The binder covered a surface of the addiction module toxin RelE that ran from a helix bearing an aspartate, across an alanine-rich loop, to a cluster of arginines and lysines on neighboring strands and loops. All structures and binding outcomes described here were computed rather than measured.

Target sequence: MRVVRLKPYLRAMARMGLDDAAMRAIELDLAAAPEAHPVMKGLRGVRKARFALPGRGKSGGGRVIYFVAVRSAIYMMTAYPKNEADDLSPKQRKAVLAAIENLKKSES

Starting minibinder, 81 residues: DKLKKVKKKEAAVMSAMEKVKAKMRIVIEKLERFPEREEPSPEEKRLKRILEKYRRAYAKLAKLWNKYMDEIEELEKKENQ

Folding the sequences together gives this model.
Amino acid sequence: MRVVRLKPYLRAMARMGLDDAAMRAIELDLAAAPEAHPVMKGLRGVRKARFALPGRGKSGGGRVIYFVAVRSAIYMMTAYPKNEADDLSPKQRKAVLAAIENLKKSES
Amino acid sequence: DKLKKVKKKEAAVMSAMEKVKAKMRIVIEKLERFPEREEPSPEEKRLKRILEKYRRAYAKLAKLWNKYMDEIEELEKKENQ
Repeated sequence: MRVVRLKPYLRAMARMGLDDAAMRAIELDLAAAPEAHPVMKGLRGVRKARFALPGRGKSGGGRVIYFVAVRSAIYMMTAYPKNEADDLSPKQRKAVLAAIENLKKSES
Repeated sequence: DKLKKVKKKEAAVMSAMEKVKAKMRIVIEKLERFPEREEPSPEEKRLKRILEKYRRAYAKLAKLWNKYMDEIEELEKKENQ
């Protein structure tokens, strides 16, 4: 299972203070069962998974937004802390939809 | 109290999820050793069915885990207010 980190994901994780080791731990958990987390409505198969932030406990965590491609690649698209709404903002949704369209073109 | 009880339930579900993941990794490793063929062998078909059962079990546990995590987060918001 291959993991690809998109730039919005890297920027979001940096803003939350999460380094490469933290990102690797989250990504390994996803790779074990990449289709185990809920598909988000209206985002063309994009999924959302909860993760814990270091030193803040499990309830102080965030969400990673990702896509499982047909060729067994996981695309880490973005992330946000728990204190945001259960859904992405309209701006974030637009960005994710644009990204998934490009990914599906590249994977076809 | 409520928070401690829910955290205990969350920890038990997390432990069960880790056990299921470990079993899935073993099955995946076995499946990776089979040569690519037009028709999968009976053993490959059996292992694929087992893997799918584990994926379904993990999905059920993940739903339950997310429920407990939502409860923990709500209770901790109240304590921070």

On binder helix 1, E10 and K21 formed salt bridges with target K58 and D29, respectively. On helix 2, Y58 rested against target A33 and A36, while W65, N66, M69, D70 and E73 gathered around target R50. Each design was compared with its parent, the best design up to that point.

## Design 1

The A62V variant's predicted grip on the target was much tighter than before. On helix 2, A62 had only grazed target A36, whereas valine packed against both A36 and H37. Its extra methyl groups probably filled a small gap beside this loop. The variant became the parent.

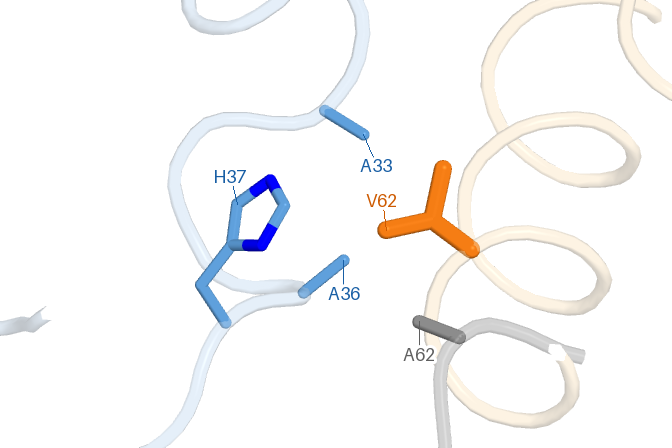
A62V beside target A33, A36 and H37, with the old side chain in gray, the new one in orange and target residues in blue. Here and below, any dashes link polar atoms that lie close in one sampled model; the text goes by what most predictions agree on, which may be fewer bonds.

## Design 2

When V62Y was examined, predicted binding was greatly diminished. Valine had fitted against target A36 and H37, but the tyrosine variant could not be placed reliably, suggesting that the ring was too large for that space. V62 was kept.

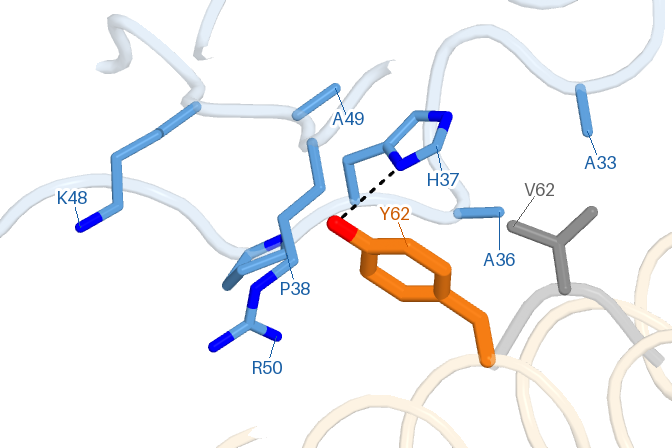
V62Y near target A36, H37, P38 and R50.

## Design 3

Computationally, the binder carrying E10F+K21L+K63A bound far less favorably than the parent, and no dependable complex emerged. The mutations removed the charges that paired binder E10 with target K58 and binder K21 with target D29, and shortened a side chain lying against target A36. Losing the salt bridges may have unmoored helix 1, although no mutation was tested alone.

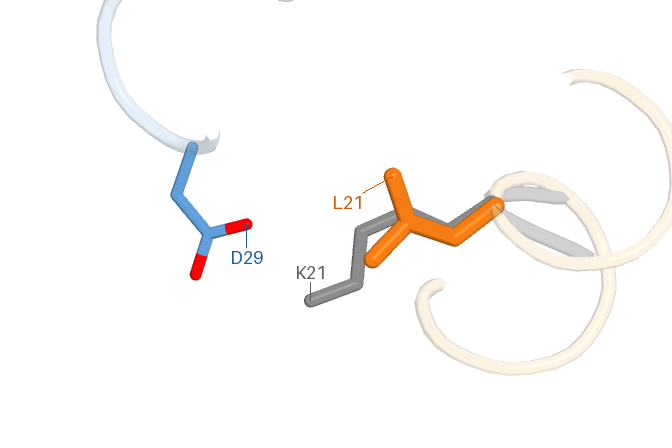
K21L, overlaid on the parent's pose, near target D29.

## Design 4

The E10S+R55Y+E73F variant's modelled grip was much looser, and its position on the target was uncertain. In the parent, R55 only brushed target A32, but E10 paired with target K58 and E73 with target R50 and R63. A phenyl ring cannot balance those arginines, which plausibly contributed to the decline.

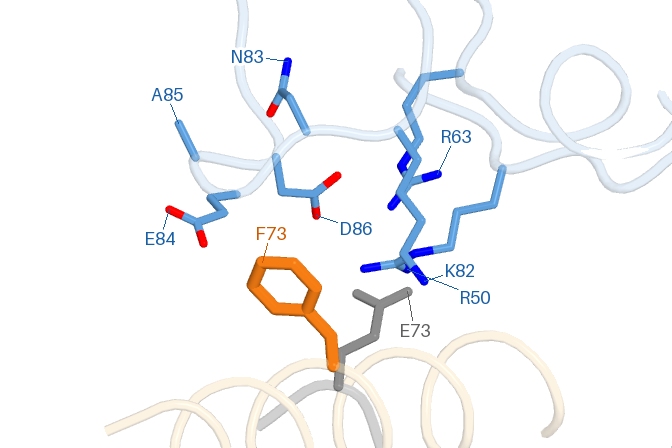
E73F near target R50, R63, K82 and D86.

## Design 5

With R55E+V62N+N66V, predicted binding was essentially unaffected, although the binder adopted a different pose. E55 formed a salt bridge with target R24. N62 left target A36 and H37 to contact F51 and hydrogen-bond to the A52 backbone. V66 lay against target R50 but lacked the hydrogen bonds that asparagine had made to H37 and R50. Gains and losses apparently cancelled, and the parent was retained.

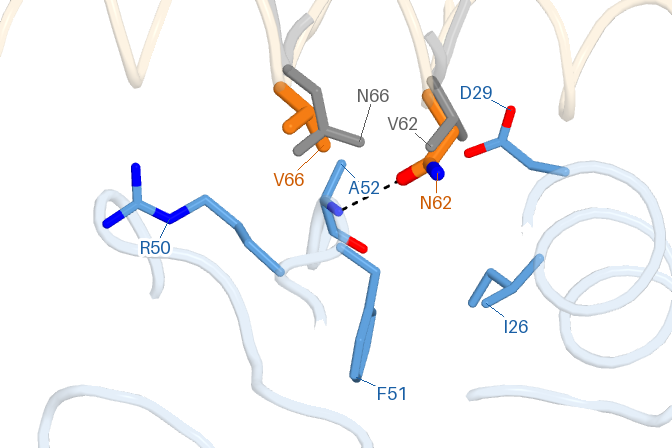
V62N+N66V near target R50, F51 and A52, with the parent overlaid on the new pose.

## Design 6

The binder carrying A59S+D70N+E73R was computed to bind far less favorably, with no well-defined pose. A59 had made only glancing contact with target A33 and A36, whereas D70 had paired with target R50, and E73 with target R50 and R63. Neutralizing one acid and reversing the charge of the other probably left helix 2 poorly matched to the basic cluster.

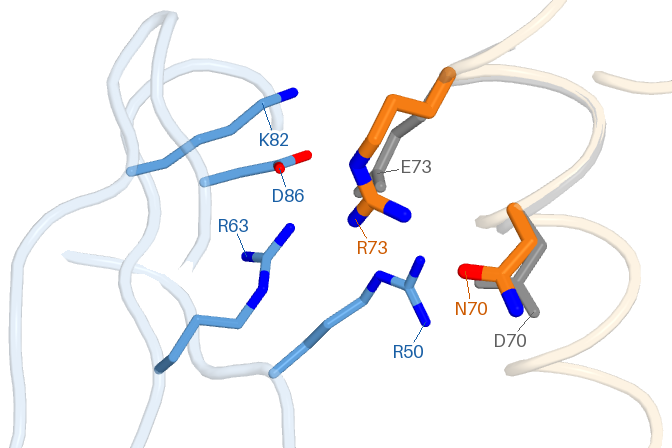
D70N+E73R, overlaid on the parent's pose, near target R50, R63 and K82.

## Design 7

The E10H+M69G+K77E variant's predicted grip was looser than the parent's. Binder positions 10 and 77 lost their salt bridges with target K58 and D86, respectively. G69 scarcely reached target R50, which methionine had covered, and binder N66 lost its hydrogen bond to that arginine. Any of these losses could have contributed, and the mutations were dropped.

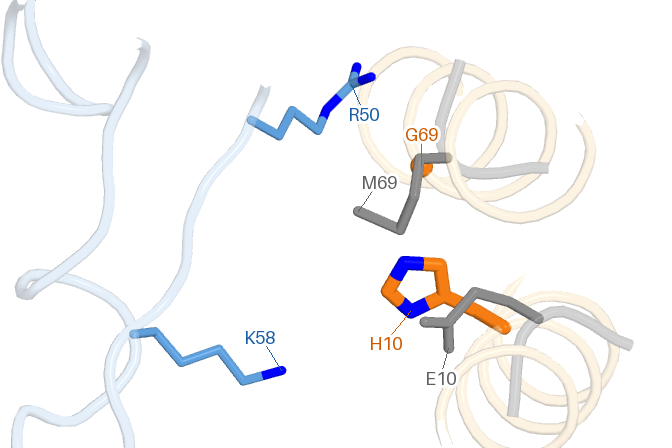
M69G+E10H with target R50 and K58.

## Design 8

When R55Q+M69D+E73D was examined, predicted binding was enhanced. Where methionine had simply leaned on target R50, D69 formed salt bridges with target R50, R63 and K82. The shorter acid at binder position 73 switched from those arginines to K82. Q55 turned a marginal contact with target A32 into a hydrogen bond to its backbone and also touched A33.

The pose shifted, bringing binder M24 against target A33 and binder I28 against target A32. Binder Y58 moved from target A32 to A36, displacing contacts made by binder V62 and K63. Better charge pairing probably helped, but its share could not be separated from that of Q55. This design became the parent.

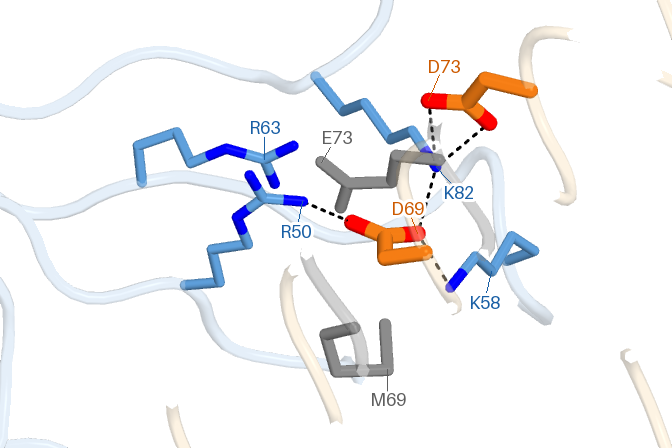
M69D+E73D with target R50, K58, R63 and K82.

## Design 9

Computationally, the binder carrying M24L+I28L+E36K bound comparably to the parent. Both helix 1 leucines maintained contact with target A32, although position 24 lost target A33. Binder loop position 36 had no persistent partner with either charge. The alanine patch seemed to accept aliphatic side chains of similar size, and the parent was kept.

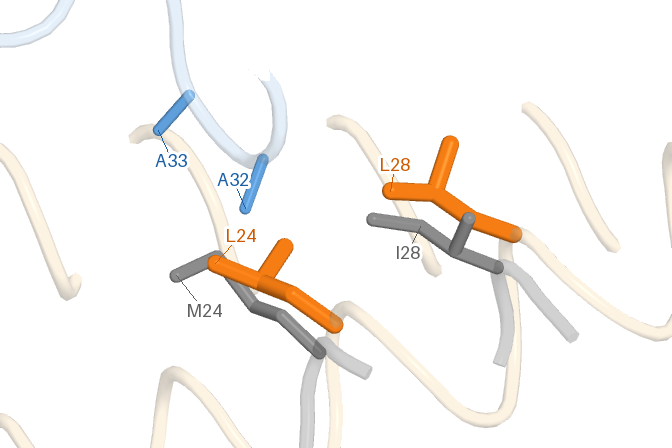
M24L+I28L beside target A32 and A33.

## Design 10

The A59S+D69E+D70Q variant's modelled grip was much looser. E69 still touched target R50 but made none of the aspartate's salt bridges, Q70 lost the pairing with that arginine, and S59 only skimmed target A33 and A36. The pose shifted, drawing binder M24 and I28 off the alanine patch. Since D69E preserved charge, side-chain length may have mattered, though the accompanying mutations could also explain the loss.

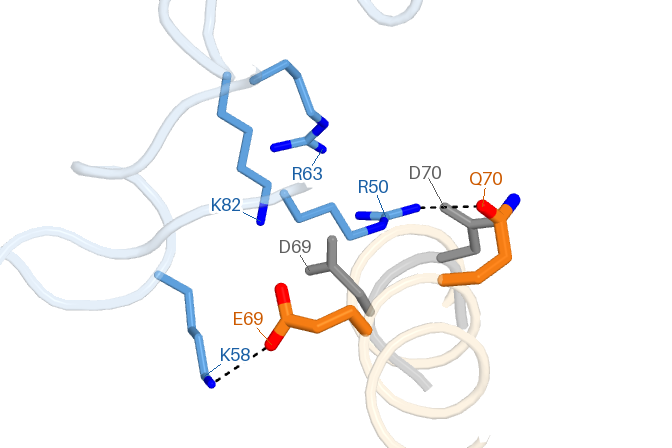
D69E+D70Q with target R50, K58, R63 and K82.

## Design 11

With M24L+R25H+A59K, predicted binding was enhanced. On helix 1, H25 replaced the arginine's salt bridge to target D29 with a hydrogen bond and added packing against target L28. L24 kept target A32 but lost A33, while K59 contacted target A36 as alanine had. M24L had appeared in the neutral design 9, so H25 or K59 was the likelier contributor. All three mutations were carried forward.

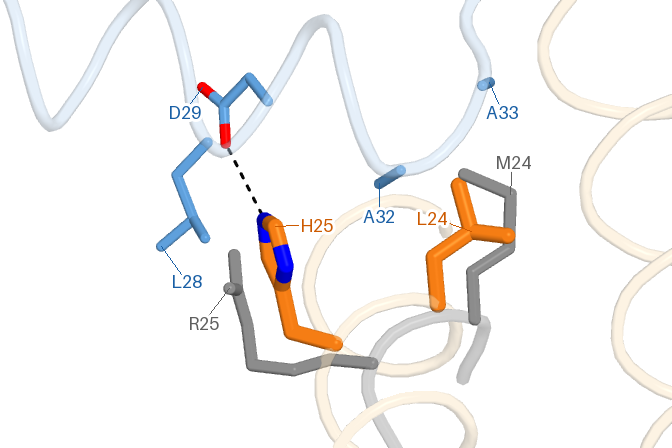
R25H+M24L beside target L28, D29, A32 and A33.

## Design 12

The binder carrying E10M+K21F+V62L was computed to bind far less favorably and could not be positioned with confidence. E10 had little contact with target K58 in this parent, but K21 paired with target D29 and V62 sat against target H37. Loss of the salt bridge or crowding by the larger leucine could have been responsible.

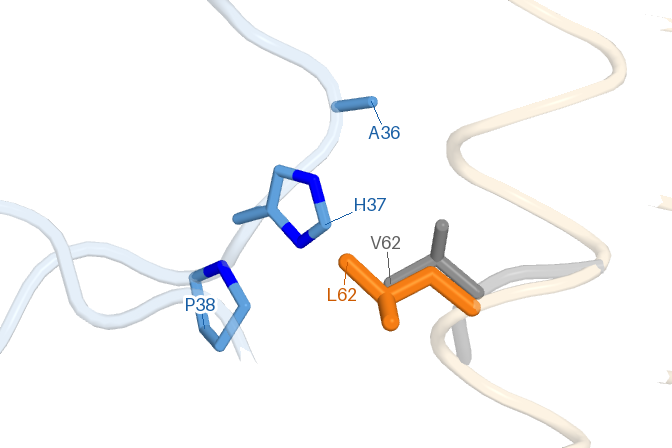
V62L, overlaid on the parent's pose, near target A36, H37 and P38.

## Design 13

The K4E+K19A+A57E variant's predicted grip was neither tighter nor looser. None of these helical positions engaged the target consistently before or after mutation, so extra negative charge away from the interface appeared to offer little. The parent was unchanged.

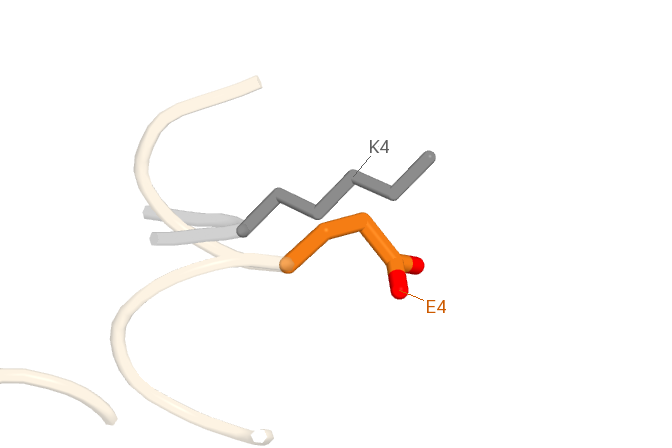
K4E, with no target residue near enough to be shown.

## Design 14

When L24A+I28R+K59R was examined, predicted binding was sharply diminished, and no reliable pose remained. L24 and I28 had both contacted target A32, and K59 had lain against target A36. Truncating one hydrophobic side chain and charging another probably spoiled the fit to this nonpolar patch, though an effect of K59R was not excluded.

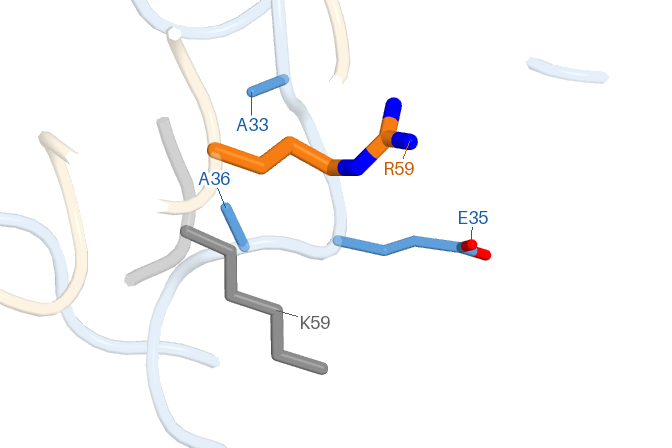
K59R near target A33, E35 and A36.

## Design 15

Computationally, the binder carrying M14E+L24F+Y58M bound much less favorably, and its placement was unresolved. In the parent, M14 lay at the edge of target A52, L24 met target A32, and Y58 covered target A33 and A36. Losing the flat tyrosine ring or adding bulk at position 24 may have disturbed this close packing.

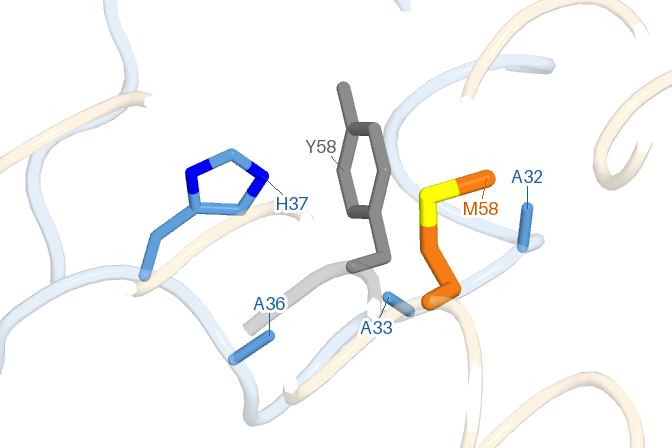
Y58M near target A32, A33, A36 and H37.

## Design 16

The F34L variant's modelled grip was about the same as before. Neither side chain at this binder loop position made lasting contact with the target, and the mutation was not adopted.

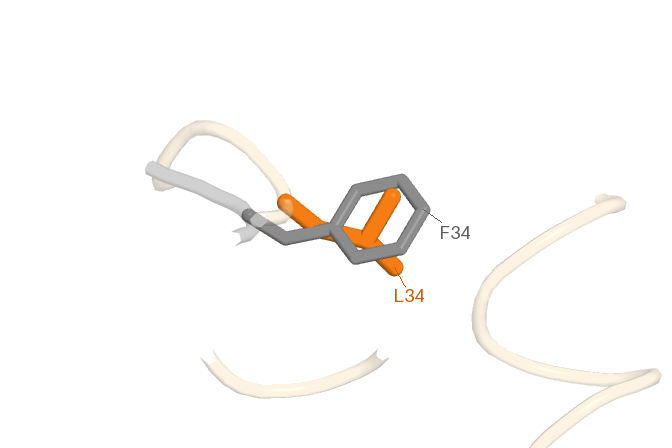
F34L, with no target residue close enough to appear.

## Final design and target preferences

Design 11 was the best overall, with far better predicted binding than the start and a confidently modelled interface. It carried M24L+R25H+R55Q+A59K+A62V+M69D+E73D.

Final sequence: DKLKKVKKKEAAVMSAMEKVKAKLHIVIEKLERFPEREEPSPEEKRLKRILEKYQRAYKKLVKLWNKYDDEIDELEKKENQ

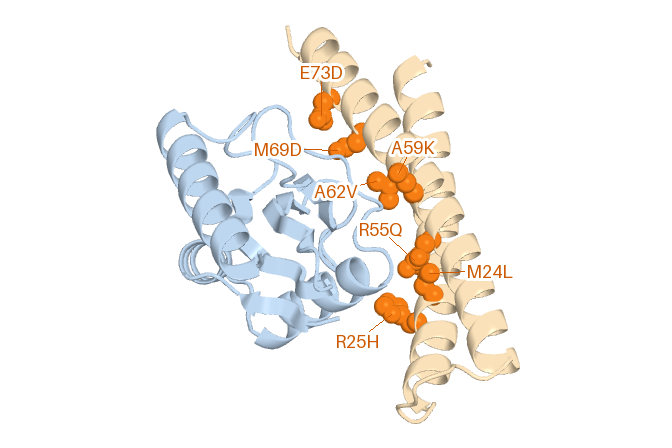
The final complex, with the target in pale blue, the binder in pale orange and side chains that differ from the start as orange spheres.

The predictions favored a binder that met the target's basic cluster (R50, R63 and K82) with short acids at positions 69, 70 and 73, supported by binder W65 and N66 against R50. The target's A32 to H37 stretch favored close packing from medium-sized hydrophobic residues at binder positions 24 and 28, tyrosine at 58 and valine at 62, with Q55 hydrogen-bonding to the target backbone. Around target L28 and D29, the preferred arrangement had binder K21 supplying a positive charge and H25 supplying packing and a hydrogen bond. Only the gain from valine was isolated, and the other preferences were inferred from combined mutations or modelled contacts.

The predictions disfavored a bulky ring at binder position 62. They also disfavored combinations that removed the charge of K21, took the acids from positions 70 or 73, or markedly changed the size or polarity of the side chains covering the target's alanines.